# Reading a Helical Binder Against a PilN Domain, One Change at a Time

The target is a PilN domain-containing protein from Metabacillus, possibly one domain of a longer chain.

Target sequence: MQWSEEYPVDFVPLLNELTKQLPEKGYFYQMDYLDSSSLELIVQFESSSETAYYLKRLKESNLLEEVKLLTVETVPIDVAKEDSVPRYLAGYKLLIDRAALKAFGEEDSEE

Starting binder sequence: QSEREANANQKRAMREGPEELYRAFRRARSEAEARRAIERVAEEFGLERSEELYKIFVRNLLNIFRALYLQ

The predicted pose of the binder on its target:
Amino acid sequence: MQWSEEYPVDFVPLLNELTKQLPEKGYFYQMDYLDSSSLELIVQFESSSETAYYLKRLKESNLLEEVKLLTVETVPIDVAKEDSVPRYLAGYKLLIDRAALKAFGEEDSEE
Amino acid sequence: QSEREANANQKRAMREGPEELYRAFRRARSEAEARRAIERVAEEFGLERSEELYKIFVRNLLNIFRALYLQ
Repeated sequence: MQWSEEYPVDFVPLLNELTKQLPEKGYFYQMDYLDSSSLELIVQFESSSETAYYLKRLKESNLLEEVKLLTVETVPIDVAKEDSVPRYLAGYKLLIDRAALKAFGEEDSEE
Repeated sequence: QSEREANANQKRAMREGPEELYRAFRRARSEAEARRAIERVAEEFGLERSEELYKIFVRNLLNIFRALYLQ
């Protein structure tokens, strides 16, 4: 299929921001674009307080127009593992500010 | 111990891999080409040491490719 003349979104700064805010022991379990401006994340944390902290940090980002924490589930402890600890899967819905993403990659005189 | 190492590898791949993937995605003519680039990055950062994280990384980045470059 013929390809769009311009790349639609530079996702590098978005992924950098999401990763920067991730705590040391957190990791991305699922990342899905729901449409051109909506991203769903499922992130694993080792504490429930981290789910709220991540939400707060994402809400402070200029790259995201809206952030919602939709779900938090406790991952069952794997009794076969010696150091198994309770874990949490938190689902977030992100509305991406596409104009801010494009502006983020451009040089600012103030920078 | 191994899980901590695998988590650290994912963070490195997500921090350092996207610039390479961004360029590869712009040049890819098919999903198969994009997948190969994603798999190369995953192996470069050692994600194949965890089958779960390898599959998650590949799936996540393919979803981004489909959403942004095939639509």

Everything below is computed rather than measured: structures and rankings alike come from a model's judgment of the interface.

## Y22→L + L53→P + Y69→E

What happens when the starting design takes Y22→L in its first helix, with L53→P and Y69→E in its third? The variant ranks worse, so the starting design remains the parent sequence. There, binder Y22 lies against target D10, F11 and V12, L53 against target Y27, and Y69 against target P8 and F11. The variant gives no trustworthy pose, so its new contacts are unknown. One likely problem is E69, which puts a charge where an aromatic ring met a greasy surface.

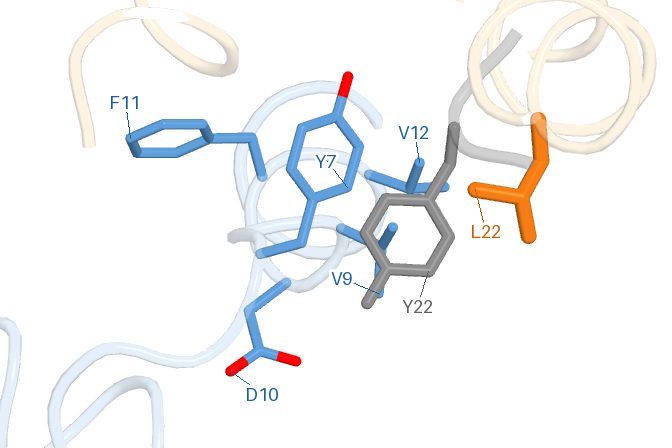
Binder Y22→L near target D10, F11 and V12, with the old side chain gray, the new one orange and the target's residues blue. The close-ups each come from a single predicted structure, whose polar contacts are dashed; only those that persist from model to model count as bonds in the text.

## M14→K + L68→M

Can the first helix carry M14→K while the third carries L68→M? The calculation strongly disfavors the pair, and the parent sequence is unchanged. Binder M14 touches target L15, T19, F28 and M31, while L68 touches target F11 and Y33. No reliable pose emerges for the variant. A plausible reason is that K14 brings a positive charge to a mostly nonpolar patch.

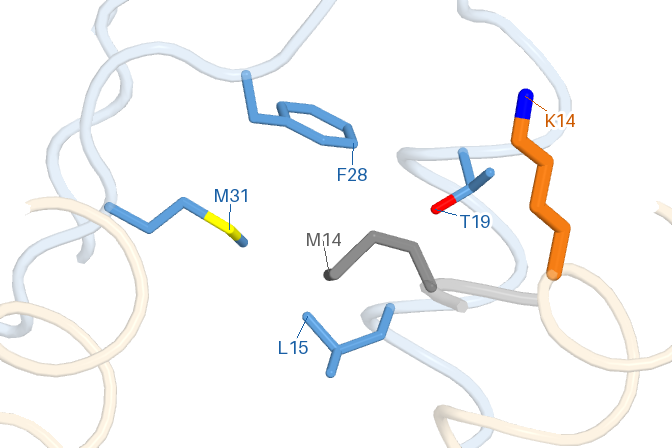
Binder M14→K, laid onto the earlier design's pose, beside target L15, T19, F28 and M31.

## R26→L + L68→F

Would R26→L, late in the first helix, and L68→F in the third shift the ranking? Hardly: the variant ranks about level with the parent sequence, which stays in place. Binder R26 rests on target Y7, and L26 holds no lasting contact. F68 still meets target F11 but exchanges Y33 for P8. Perhaps one nonpolar side chain simply stands in for another at position 68.

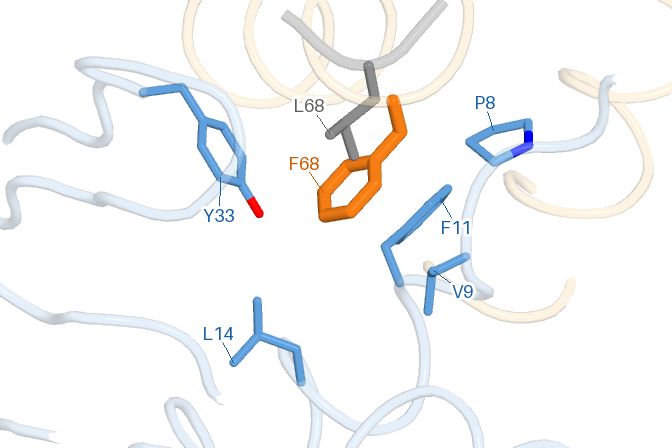
Binder L68→F among target P8, F11 and Y33.

## N63→R + I64→Y

How do two neighboring changes in the third helix, N63→R and I64→Y, fare? The variant ranks worse and is not carried forward. In the parent sequence, binder N63 hydrogen-bonds to target D32 and to the backbone of target M31, while I64 sits against target F11, L15 and Y33. The variant's own pose is too uncertain to read. Both new side chains are much larger, so crowding is a reasonable suspicion.

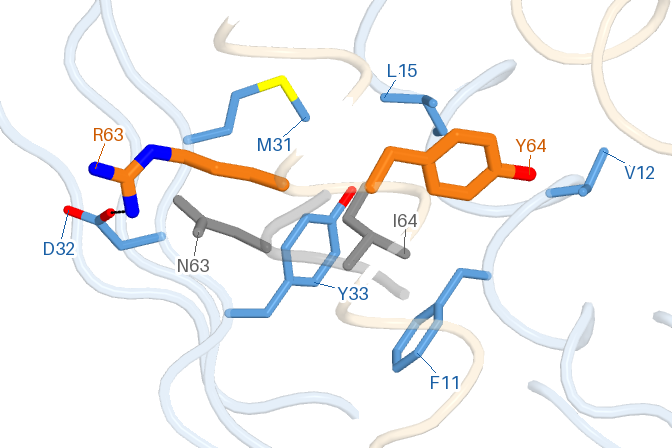
Binder N63→R and I64→Y near target F11, L15, M31, D32 and Y33.

## F25→S + E52→L + L53→M

What if F25→S at the end of the first helix joins E52→L and L53→M in the third? This variant ranks far worse, leaving the parent sequence as it was. Binder F25 packs against target F11 and L53 against target Y27; E52 only grazes target Y27 and Y29. With no dependable pose, the damage can't be assigned to one change, though small, polar S25 probably gives up nonpolar contact with F11.

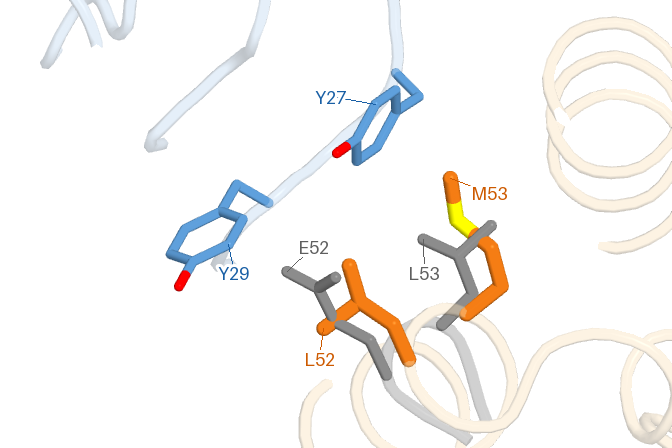
Binder E52→L and L53→M beside target Y27 and Y29.

## Q10→F + K11→F

Do two adjacent aromatics in the first helix, Q10→F and K11→F, improve matters? The calculation disfavors them, and the parent sequence stands. Binder Q10 lies on target Y27 and hydrogen-bonds to the backbone of target F28; K11 packs on target L22 and hydrogen-bonds to its backbone. The new pose is unclear, but phenylalanine side chains cannot form hydrogen bonds like these, which may explain the loss.

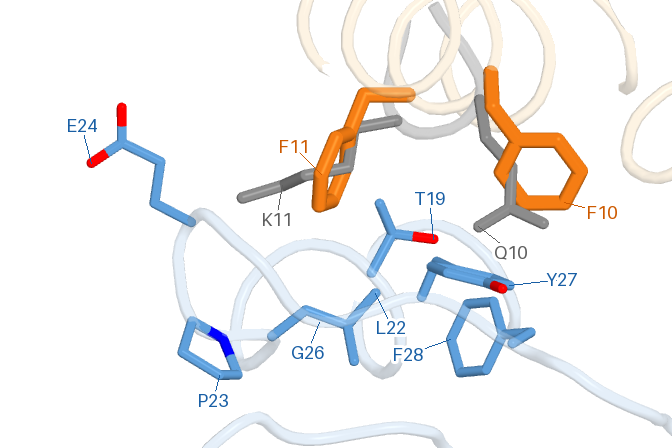
Binder Q10→F and K11→F near target L22, Y27 and F28.

## E3→D + P18→L + I64→R

Could E3→D and P18→L in the first helix work alongside I64→R in the third? The variant ranks far worse, so nothing is carried forward. Binder E3 forms a salt bridge with target R87, P18 packs on target V12 and L15, and I64 fits against target F11, L15 and Y33. The model offers no firm pose here. R64 is the natural suspect, since it sets a charge among nonpolar and aromatic neighbors, but the three changes arrive together.

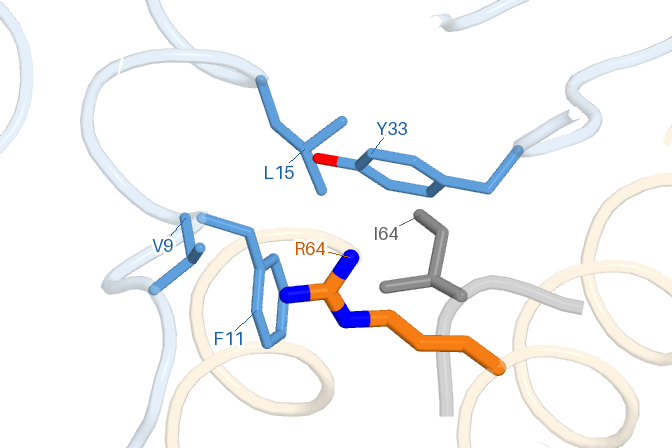
Binder I64→R, laid onto the earlier design's pose, beside target F11, L15 and Y33.

## Q10→L + L68→R

And Q10→L in the first helix with L68→R in the third? This ranks worse, and the parent sequence holds. L10 cannot make the side-chain hydrogen bond that binder Q10 makes to the backbone of target F28. R68, meanwhile, replaces a nonpolar contact with target F11 and Y33. The variant's contacts can't be read with confidence, but burying charge at position 68 is a likely cost.

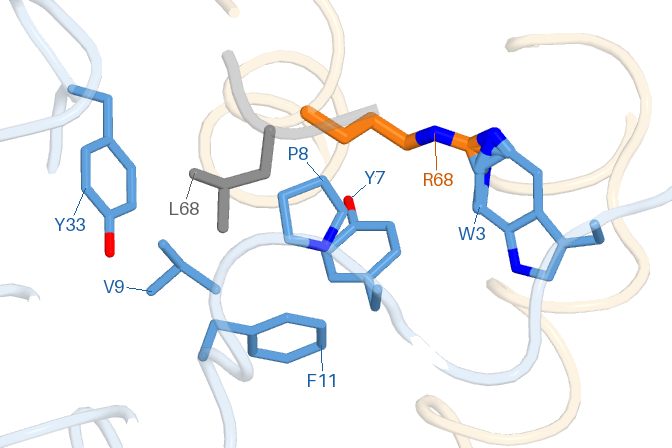
Binder L68→R near target F11 and Y33.

## Q10→Y + Y22→R

What does the first helix gain or lose from Q10→Y and Y22→R? The calculation strongly favors this variant, which becomes the new parent sequence. Binder Y10 keeps both of Q10's contacts: packing on target Y27 and a hydrogen bond to the backbone of target F28. R22 gives up target F11, stays on V12 and gains a salt bridge with target D10. That pairing of opposite charges may contribute, though the two changes are not separated. Some neighboring contacts shift, including a lost hydrogen bond from binder N7 to the backbone of target K25.

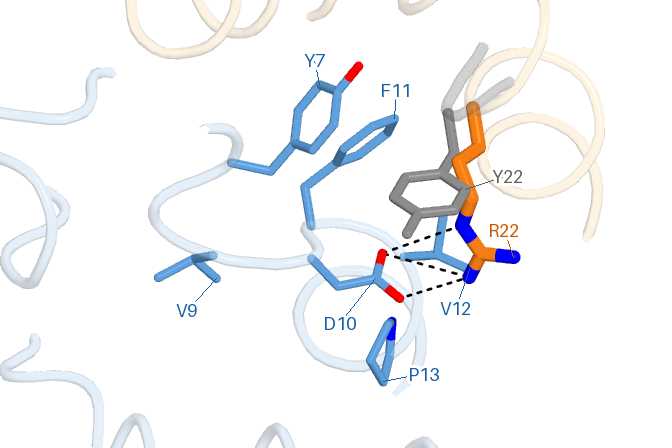
Binder Y22→R beside target D10, F11 and V12.

## E3→L + Y10→F

Now the parent sequence has Y10. Can it become Y10→F, with E3→L nearby on the same helix? The variant ranks far worse and is set aside. F10 still packs on target Y27, and on F28 too, but the hydrogen bond to F28's backbone disappears. L3 moves onto target K81, and binder R4 loses its salt bridge with target E24. The missing hydroxyl on F10 probably matters, but E3→L clouds the verdict.

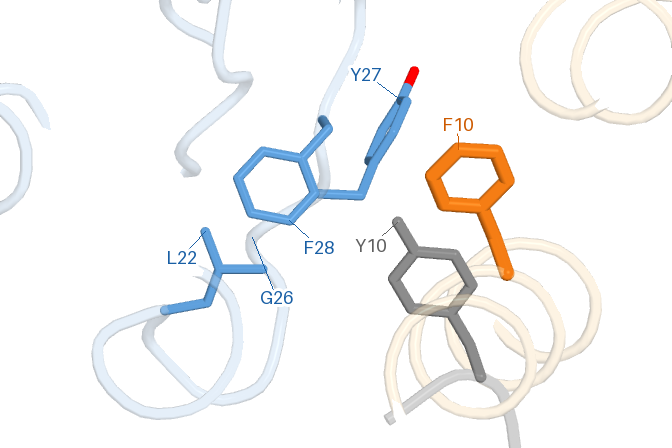
Binder Y10→F near target Y27 and F28.

## E52→R + L68→M

Does the third helix accept E52→R and L68→M? The variant ranks worse; the parent sequence stays. Yet R52 keeps the hydrogen bond to target Y27 and packs on it as well, and M68 keeps target F11 and Y33 while adding V9. Elsewhere, binder R4 loses its salt bridge with target E24. These contacts don't clearly explain the result.

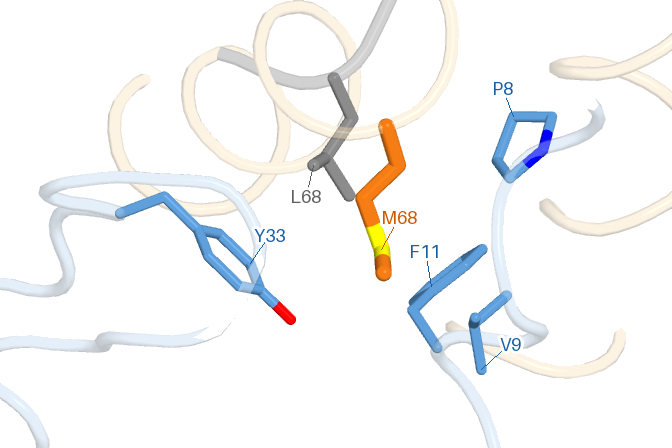
Binder L68→M among target V9, F11 and Y33.

## R26→E + I56→F

What about R26→E in the first helix and I56→F in the third? The ranking is essentially flat, and the parent sequence is retained. Position 26 has no steady target contact before or after. F56 packs on target Y27 and Y29 just as I56 does, while binder E52 loses its hydrogen bond to Y27. Similar nonpolar packing may account for the small effect.

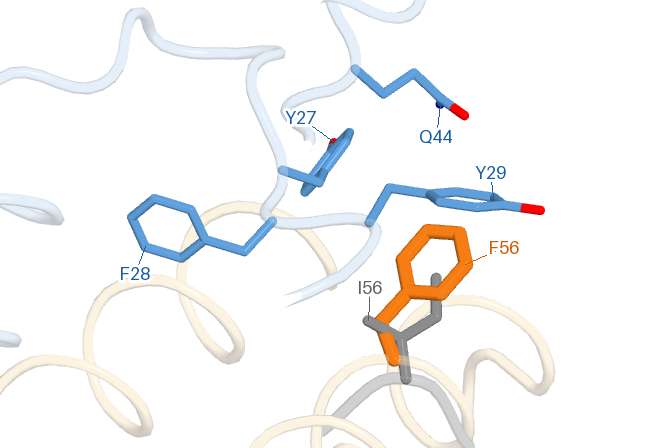
Binder I56→F beside target Y27 and Y29.

## R15→M + L61→F

How does the calculation treat R15→M in the first helix with L61→F in the third? It favors them, and the variant becomes the parent sequence. Binder R15 had only brushed target N16 and T19, whereas M15 packs on T19. F61 settles on target F11 and L15, which L61 had scarcely reached. Added nonpolar contact is a sensible explanation, even though binder R4 loses its salt bridge with target E24.

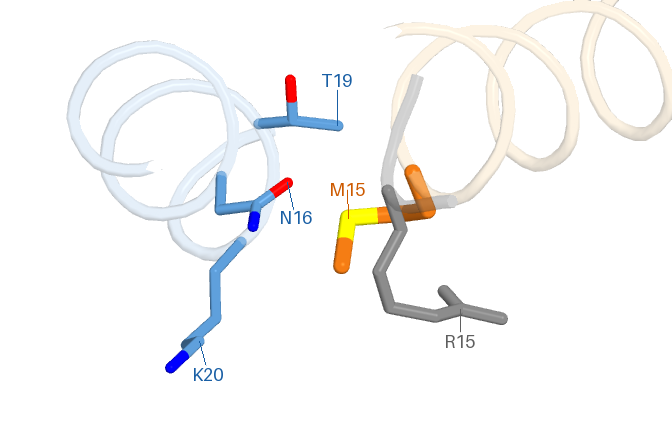
Binder R15→M near target N16, T19 and K20.

## M15→L + I56→A

Is the new M15 replaceable by M15→L, with I56→A in the third helix? The variant ranks about the same, so the parent sequence remains. L15 still packs on target T19. A56 keeps target Y27 but releases Y29, while binder E52 and A67 pick up packing on target Y27 and Y33. Those gains may offset the smaller side chain.

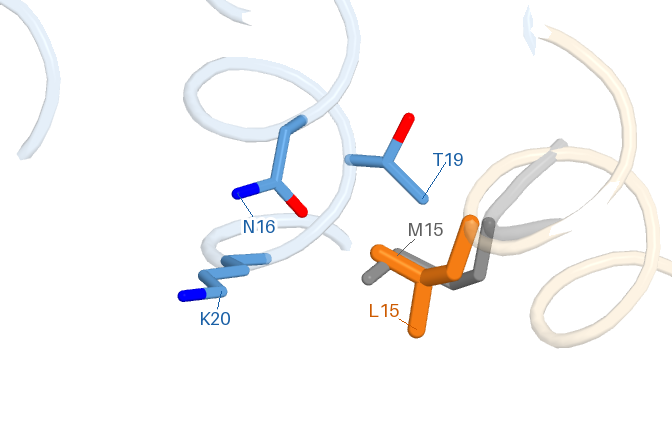
Binder M15→L near target N16, T19 and K20.

## M14→T + A67→Y

What do a smaller residue, M14→T, and a larger one, A67→Y, do together? The variant ranks worse and goes no further. T14 still touches target T19 and F28, and Y67 extends from target Y33 to L34, D35 and S36. More contacts, then, do not bring a better ranking. T14 may simply fill less nonpolar space, but the contacts leave the question open.

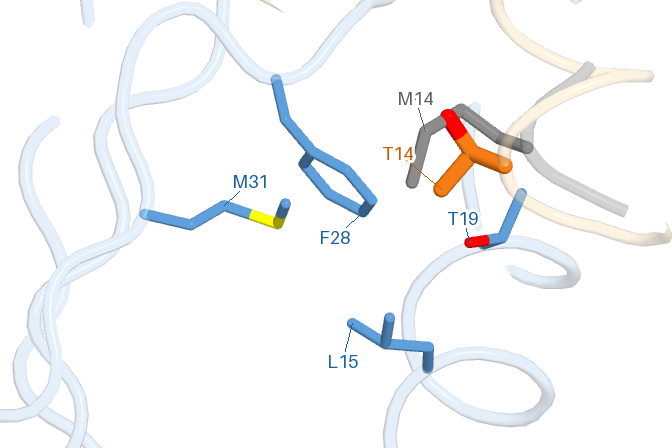
Binder M14→T beside target T19 and F28.

## N7→F + K55→P + I56→A

Can N7→F in the first helix combine with K55→P and I56→A in the third? The variant ranks better and becomes the parent sequence. Binder N7 had barely reached target E24 and K25; F7 packs on K25 and Y27. P55 touches nothing steadily, as K55 had, and A56 keeps target Y27 but not Y29. Binder E3 and R4 also gain salt bridges with target K25 and E24. F7's aromatic packing is a likely contributor, not an isolated one.

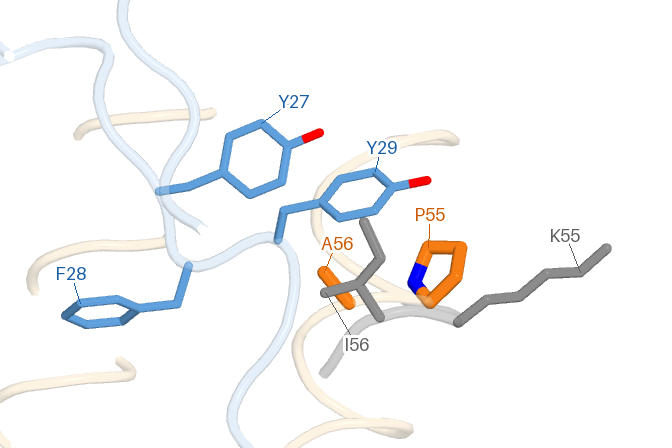
Binder K55→P and I56→A near target Y27 and Y29.

## E3→K + P18→I + A67→M

Finally, do E3→K, P18→I and A67→M move the ranking? It stays about level, and the parent sequence is kept. K3 gives up the salt bridge with target K25 but forms one with target E46, so one charge pairing may stand in for another. I18 keeps target V12 and L15 without F11, and M67 still packs on Y33.

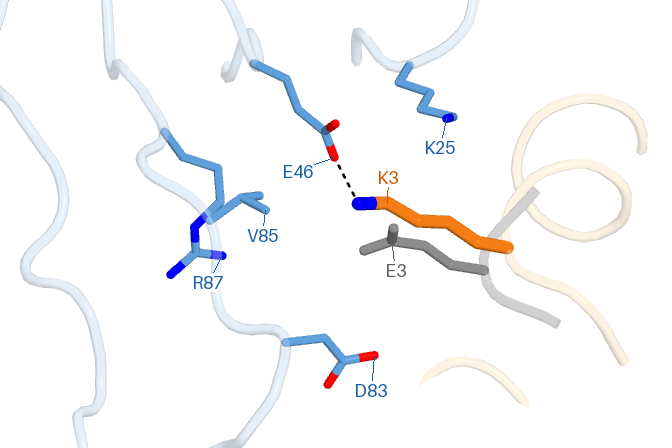
Binder E3→K near target K25, E46 and R87.

## What this target wants from a binder

The best design overall is the variant with N7→F, K55→P and I56→A, which ranks far better than the start: QSEREAFANYKRAMMEGPEELRRAFRRARSEAEARRAIERVAEEFGLERSEELYPAFVRNFLNIFRALYLQ

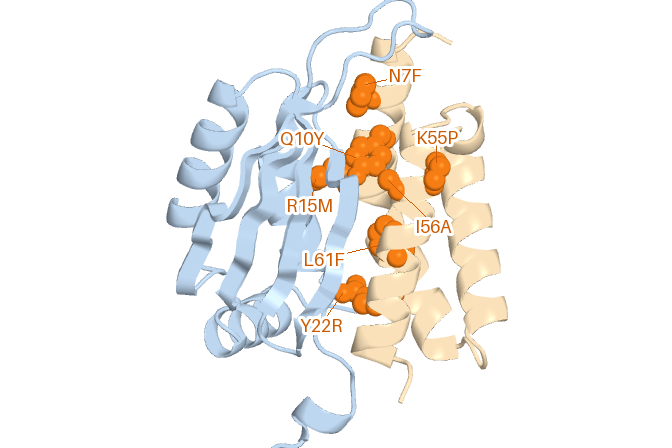
The whole final complex, target pale blue and binder pale orange, with side chains that differ from the start as orange spheres.

The predictions favor a nonpolar core facing target F11, L15 and Y33. Binder I64 and L68 serve it from the third helix, joined by F61. Position 68 tolerates phenylalanine, but variants placing arginine at 64 or 68 rank worse. On the first helix, M14 is best left nonpolar and sizeable: lysine and threonine both appear in disfavored combinations. Position 15 accepts methionine or leucine.

Near target Y27 and F28, position 10 seems to want an aromatic ring that can also hydrogen-bond; phenylalanine and leucine there both come in disfavored variants. F7 adds aromatic packing, while position 56 can be small. At position 22, arginine suits target D10. Position 3 can carry either charge, since target K25 and E46 lie close by, while leucine appears only in a disfavored pair.

Above all, avoid bringing unpaired charge to the nonpolar core, or giving up polar contacts such as those of N63 for bulk. Most changes were tested in company, so these remain leanings of the calculation, not proven rules.